# Variants of a minibinder against an LprI-domain protein

The target is a lysozyme inhibitor LprI N-terminal domain-containing protein from Alphaproteobacteria: MALAQPQQVLRDGGESAAMHNAAYDRGLAESYTSPETIGEMLQCSALWQRWSDILGSSQDSAFVANLREELSAARAGIRHRYWQRQARRDMLEDSDLSYFDKMHARAESWADSQAAGYATGADSKN

The starting design is an 88-residue minibinder: MEETFEVEVDGRKVTVVLVGKETPDPEDPNANILTVTITLTYGDKTFTVKMHRDIWKPRNEELIKEIFKSAKLWAKQLAWAFLKKLDD

The site is mostly helical. It includes the target's acidic Asp53, Glu108 and Asp112, its basic Arg81, Arg85 and Arg88, and nonpolar residues such as Ile54, Phe100 and Ala115. The binder meets it with its fourth strand, its helix and its loops. All structures and effects on binding here are computed predictions, and none is measured.

## V49S

The binder's Val49, on the fourth strand, rests against the target's Ser57. Does V49S reduce predicted affinity?

No, it leaves it about as it is, and the starting design remains the running best. Ser49 keeps the contact and adds a hydrogen bond to Ser57, while the binder's Lys50 loses its backbone hydrogen bond to that residue. One bond may simply offset the other.

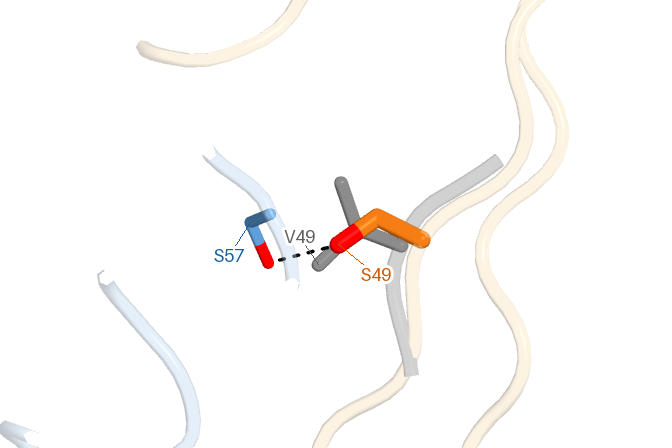
V49S beside the target's Ser57, with the old binder laid onto the new pose, the old side chain gray, the new one orange and the target's residue blue. Dashes in these pictures mark polar contacts in a single prediction; only those that persist from model to model count as bonds in the text.

## N60H/D88N

In the binder's loops, Asn60 grazes the target's Asp101, and Asp88 has no lasting partner. Should N60H/D88N go into the affinity-maturation round?

Yes, it is predicted to boost binding, and this mutant becomes the running best. Neither new side chain holds a steady contact, although the binder's Asp28 gains a salt bridge to the target's Arg88 and its Arg59 meets Asp101. The contacts give no direct explanation, and neither change can be credited alone.

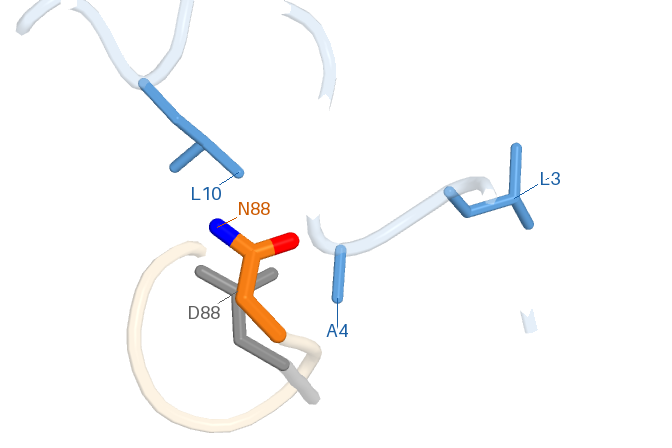
D88N, shown with the target's Leu3, Ala4 and Leu10.

## K50N

The binder's Lys50, on the fourth strand, makes a backbone hydrogen bond with the target's Ser57. Is the K50N mutant expected to be a stronger binder?

No, it is predicted to be weaker, so Lys50 stays. Asn50 only brushes the target's Asp53 and Ser57, and the binder shifts. Asparagine generally suits strands less well than lysine, so it may disturb how this strand lies against the target.

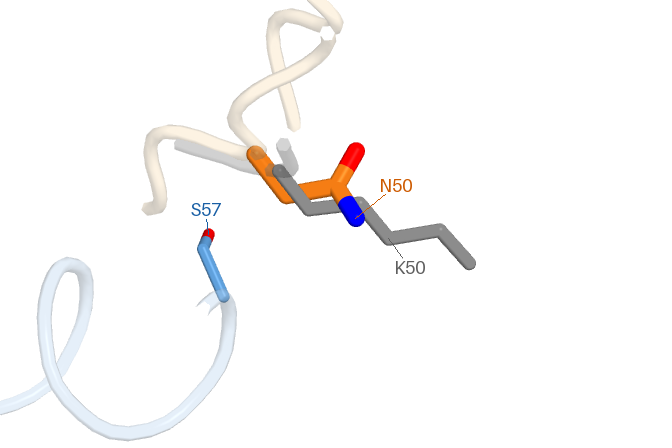
K50N, shown with the target's Ser57.

## V49Y

The binder's Val49 still touches only the target's Ser57. What does V49Y do to binding?

It greatly enhances predicted binding, and Tyr49 joins the running best. The tyrosine lies across the target's Asp53, Ile54 and Ser57, and the binder's Trp74 gains contacts with the target's Ile54, Ala116 and Ala119. A broad ring probably covers helical surface that neither valine nor serine can reach.

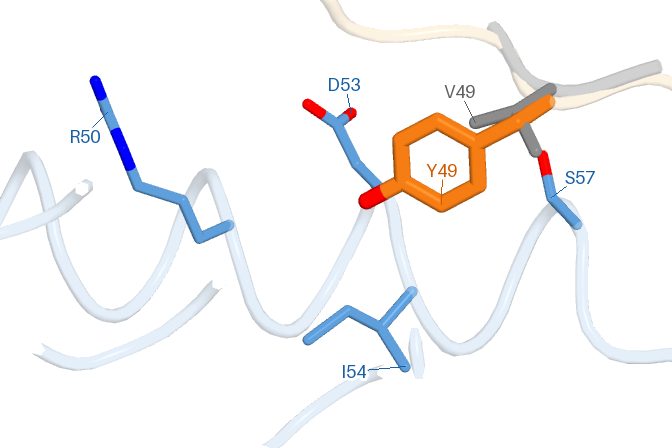
V49Y, shown with the target's Arg50, Asp53, Ile54 and Ser57.

## W56F

Further along the strand, the binder's Trp56 sits against the target's Gln84, Arg88 and Phe100. Does W56F improve complementarity at the interface?

No, modelled binding is essentially unchanged, and Trp56 stays. Phe56 keeps those partners and adds the target's His104, while the binder moves, gaining some contacts and losing others. Either aromatic ring seems able to cover this patch.

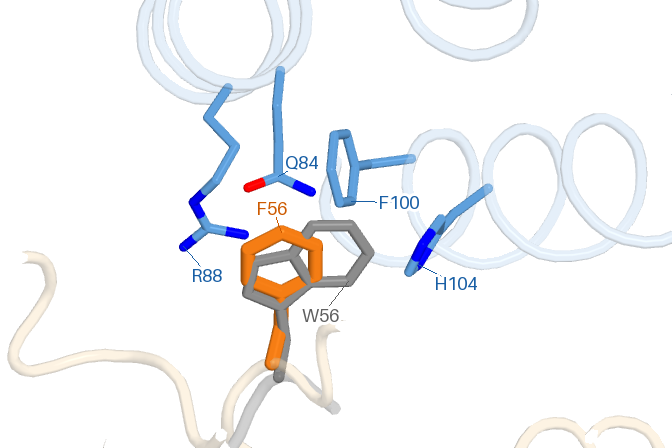
W56F, shown with the target's Gln84, Arg88, Phe100 and His104.

## A31F

The binder's Ala31, on the third strand, makes no steady contact with the target. Does A31F reduce affinity?

No, predicted affinity holds about level, and the change is not carried forward. Phe31 reaches the target's Arg88, but the binder's Trp56 loses its packing against both Arg88 and Gln84. The added ring may just redistribute contact around the same arginine.

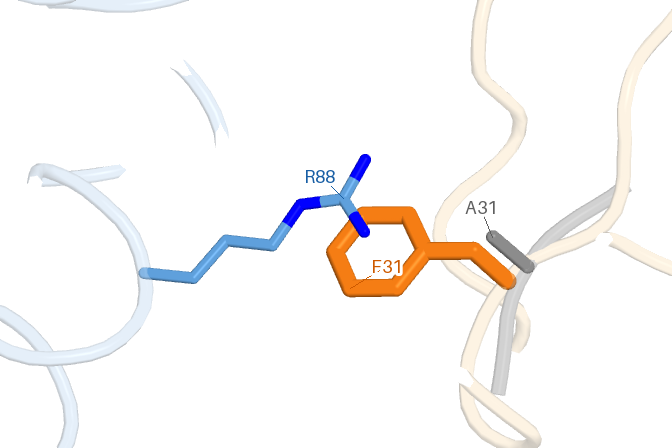
A31F, shown with the target's Arg88.

## K85M

Lys85, on the binder's helix, forms a hydrogen bond with the target's Gln59. Should K85M go forward into affinity maturation?

No, it is predicted to undermine binding, so Lys85 stays. Met85 touches Gln59 but has no amino group to donate a hydrogen bond. On the same helix, Trp74 and Ala81 also lose contacts, which suggests that the polar link helps seat the helix in this pose.

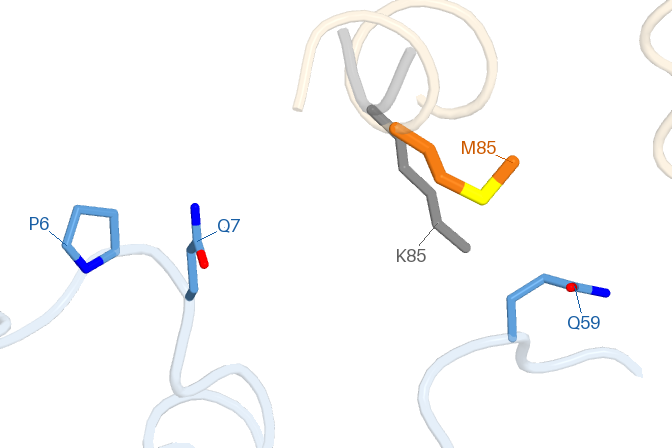
K85M, shown with the target's Pro6, Gln7 and Gln59.

## Y49V/H60N

The binder's Tyr49 covers the target's Asp53, Ile54 and Ser57, while its His60 lightly touches the target's Asp101. Is Y49V/H60N, which restores two starting residues, a stronger binder?

No, it is predicted to be far weaker, and the running best stands. Val49 reaches only Ser57, and the binder's Trp74 loses the target's Ile54 and Ala119. Asn60 grazes Asp101 much as histidine does. Given the effect of V49Y alone, losing the ring probably explains much of the drop, though H60N may contribute.

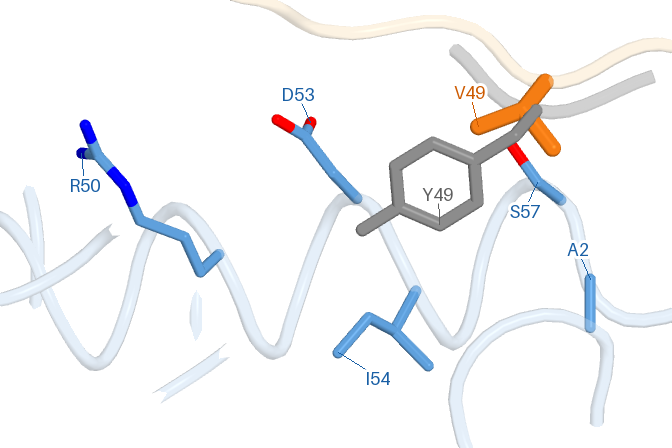
Y49V, shown with the target's Ala2, Arg50, Asp53, Ile54 and Ser57.

## R53Q

The binder's Arg53, on the fourth strand, forms salt bridges with the target's Asp53, Glu108 and Asp112, but also lies against the target's like-charged Arg50. How does R53Q affect binding?

It severely impairs predicted binding, so the arginine is kept. Gln53 makes only a hydrogen bond to Glu108. A neutral amide cannot balance the clustered negative charges, and losing that attraction probably costs much more than is saved in repulsion from Arg50.

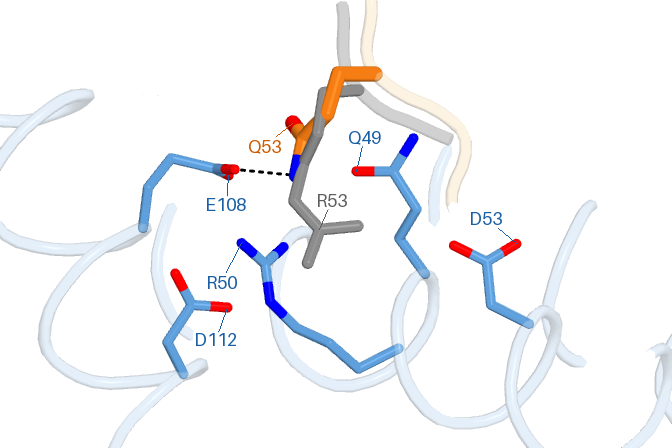
R53Q, shown with the target's Gln49, Arg50, Asp53, Glu108 and Asp112.

## E66Q

Glu66, on the binder's helix, has no regular partner on the target. Does E66Q improve complementarity?

Yes, computed binding improves, and this mutant becomes the running best. Gln66 forms a hydrogen bond with the backbone of the target's Ala105. The binder shifts, gaining links to the target's Arg85 and Arg88 while its Trp74 loses those to the target's Ile54 and Asp112. Glutamine can donate a hydrogen bond where charged glutamate cannot, and removing a negative charge near the target's Glu108 may also help.

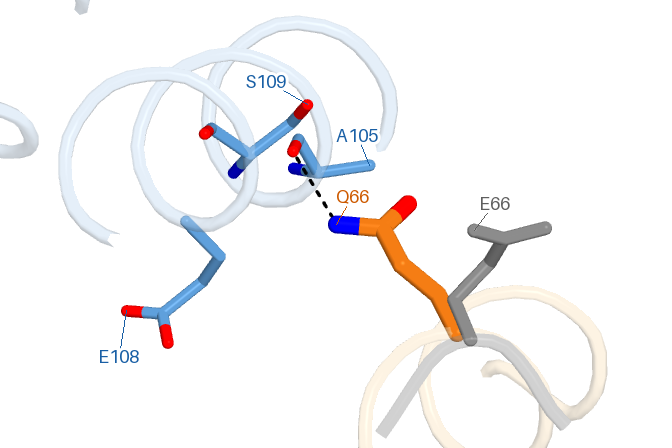
E66Q, shown with the target's Ala105, Glu108 and Ser109.

## Q77R

Gln77, on the binder's helix, now only skims the target's Thr120. Does Q77R reduce affinity?

No, predicted affinity stays much the same, and Gln77 is retained. Arg77 leans on the target's Ala116 but forms no salt bridge, so its charge seems to add little.

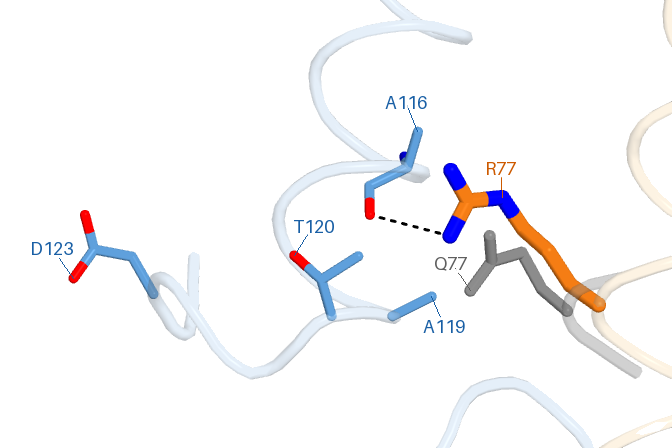
Q77R, shown with the target's Ala116, Ala119, Thr120 and Asp123.

## D25G/S70R

The binder's loop residue Asp25 forms a salt bridge with the target's Arg81, and its helix residue Ser70 makes a hydrogen bond with the target's Asp112. Does D25G/S70R belong in the affinity-maturation round?

No, the pair is predicted to weaken binding and is set aside. Arg70 forms a salt bridge with Asp112 and touches the target's Ser109, but Gly25 loses hold of Arg81. The binder also shifts, losing links to the target's Arg85 and Arg88. A looser loop, a bulky arginine or both could be responsible.

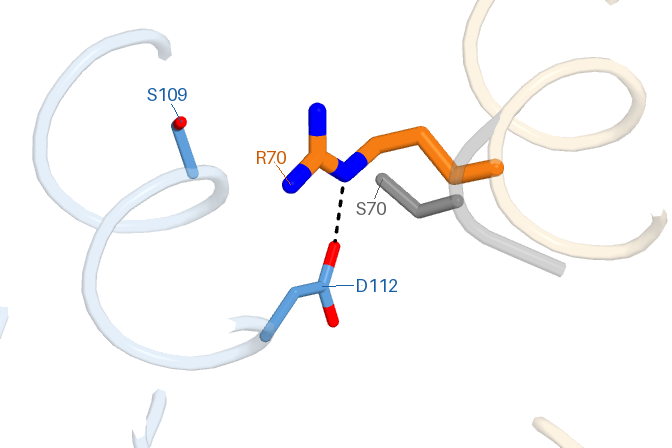
S70R, shown with the target's Ser109 and Asp112.

## E27W/F47H

The binder's loop residue Glu27 makes a salt bridge with the target's Arg81, and its strand residue Phe47 rests on the target's Gln59. Is the E27W/F47H mutant a stronger binder?

No, it is expected to bind about as well, and neither change is kept. Trp27 lies against Arg81 and makes a backbone hydrogen bond with the target's Arg85, while His47 adds a hydrogen bond to Gln59. Salt bridges from binder positions 25, 27 and 28 disappear, so gains and losses may cancel.

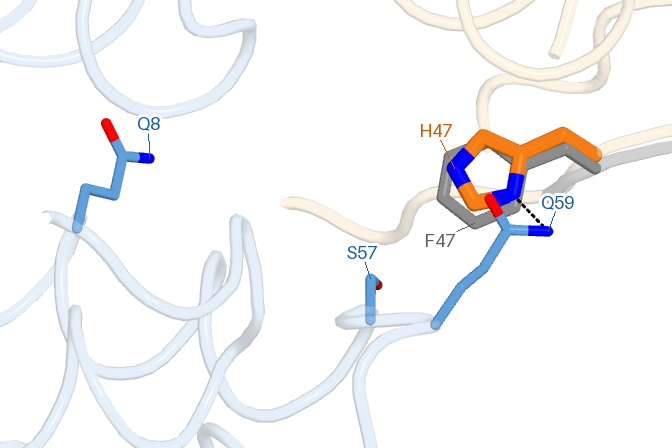
F47H, shown with the target's Gln8, Ser57 and Gln59.

## K57R

Lys57, in a binder loop, makes a backbone hydrogen bond with the target's Arg88. What does K57R do to binding?

It leaves predicted binding roughly unchanged, and Lys57 stays. Arg57 forms a salt bridge with the target's Asp101 instead, and the binder moves, rearranging its other salt bridges. This looks like an exchange of comparable contacts.

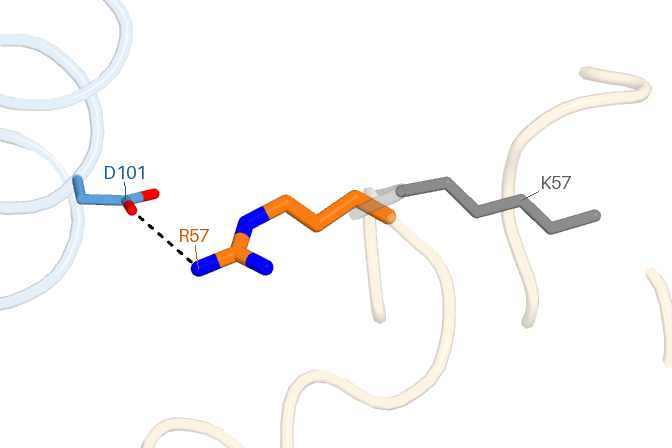
K57R, shown with the target's Asp101.

## Q77V

The binder's Gln77 still has only a glancing contact with the target's Thr120. Does Q77V improve the fit to the target?

No, modelled binding is about the same, and the running best stands. Val77 settles against the target's Ala116 as the pose adjusts. Glutamine, arginine and valine fare alike, suggesting that little depends on this side chain.

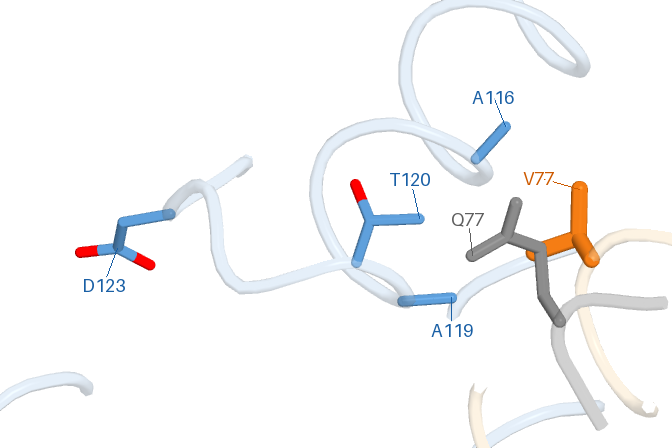
Q77V, shown with the target's Ala116, Ala119, Thr120 and Asp123.

## E27D

The binder's Glu27 lies along the target's Arg81 and pairs with its charge. Does E27D reduce affinity?

No, predicted affinity is left about as it is, and Glu27 stays. The shorter Asp27 gives up the packing but keeps the salt bridge, and the binder's Trp74 regains the target's Ile54. Side-chain length seems to matter little here.

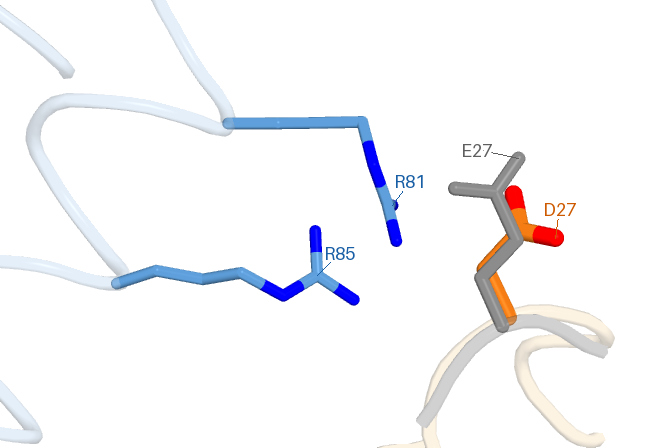
E27D, shown with the target's Arg81 and Arg85.

## N60H/D88N, V49Y and E66Q together

The overall best carries V49Y/N60H/E66Q/D88N. It is predicted to bind far better than the starting design, and its interface is modelled with confidence.

Its sequence is: MEETFEVEVDGRKVTVVLVGKETPDPEDPNANILTVTITLTYGDKTFTYKMHRDIWKPRHEELIKQIFKSAKLWAKQLAWAFLKKLDN

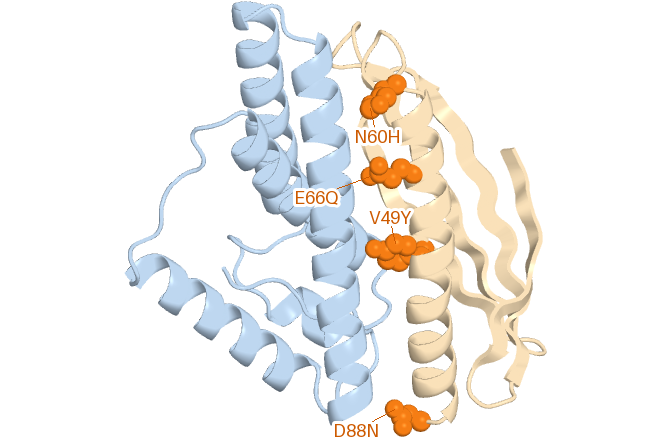
The whole final complex, with the target pale blue, the binder pale orange and the side chains that differ from the start as orange spheres.

## What this target wants from a binder

The predictions most clearly favor two features on the binder's fourth strand: a large aromatic residue, tyrosine, at position 49 to cover the target's Asp53, Ile54 and Ser57, and arginine at position 53 to engage the acidic cluster. On the same strand, they prefer lysine to asparagine at 50 and accept either tryptophan or phenylalanine at 56.

On the binder's helix, they favor neutral glutamine over glutamate at 66 and lysine over methionine at 85, although the lysine's hydrogen bond is absent from the final pose. The binder's His60 and Asn88 are supported only as a pair. Binder positions 27, 31, 47, 57 and 77 tolerate the changes tried without clear gain.

The predictions argue against shrinking the binder's Tyr49, neutralizing its Arg53 or combining Gly25 with Arg70. They also caution against judging a change by one new contact, since a local gain often comes with a loss elsewhere.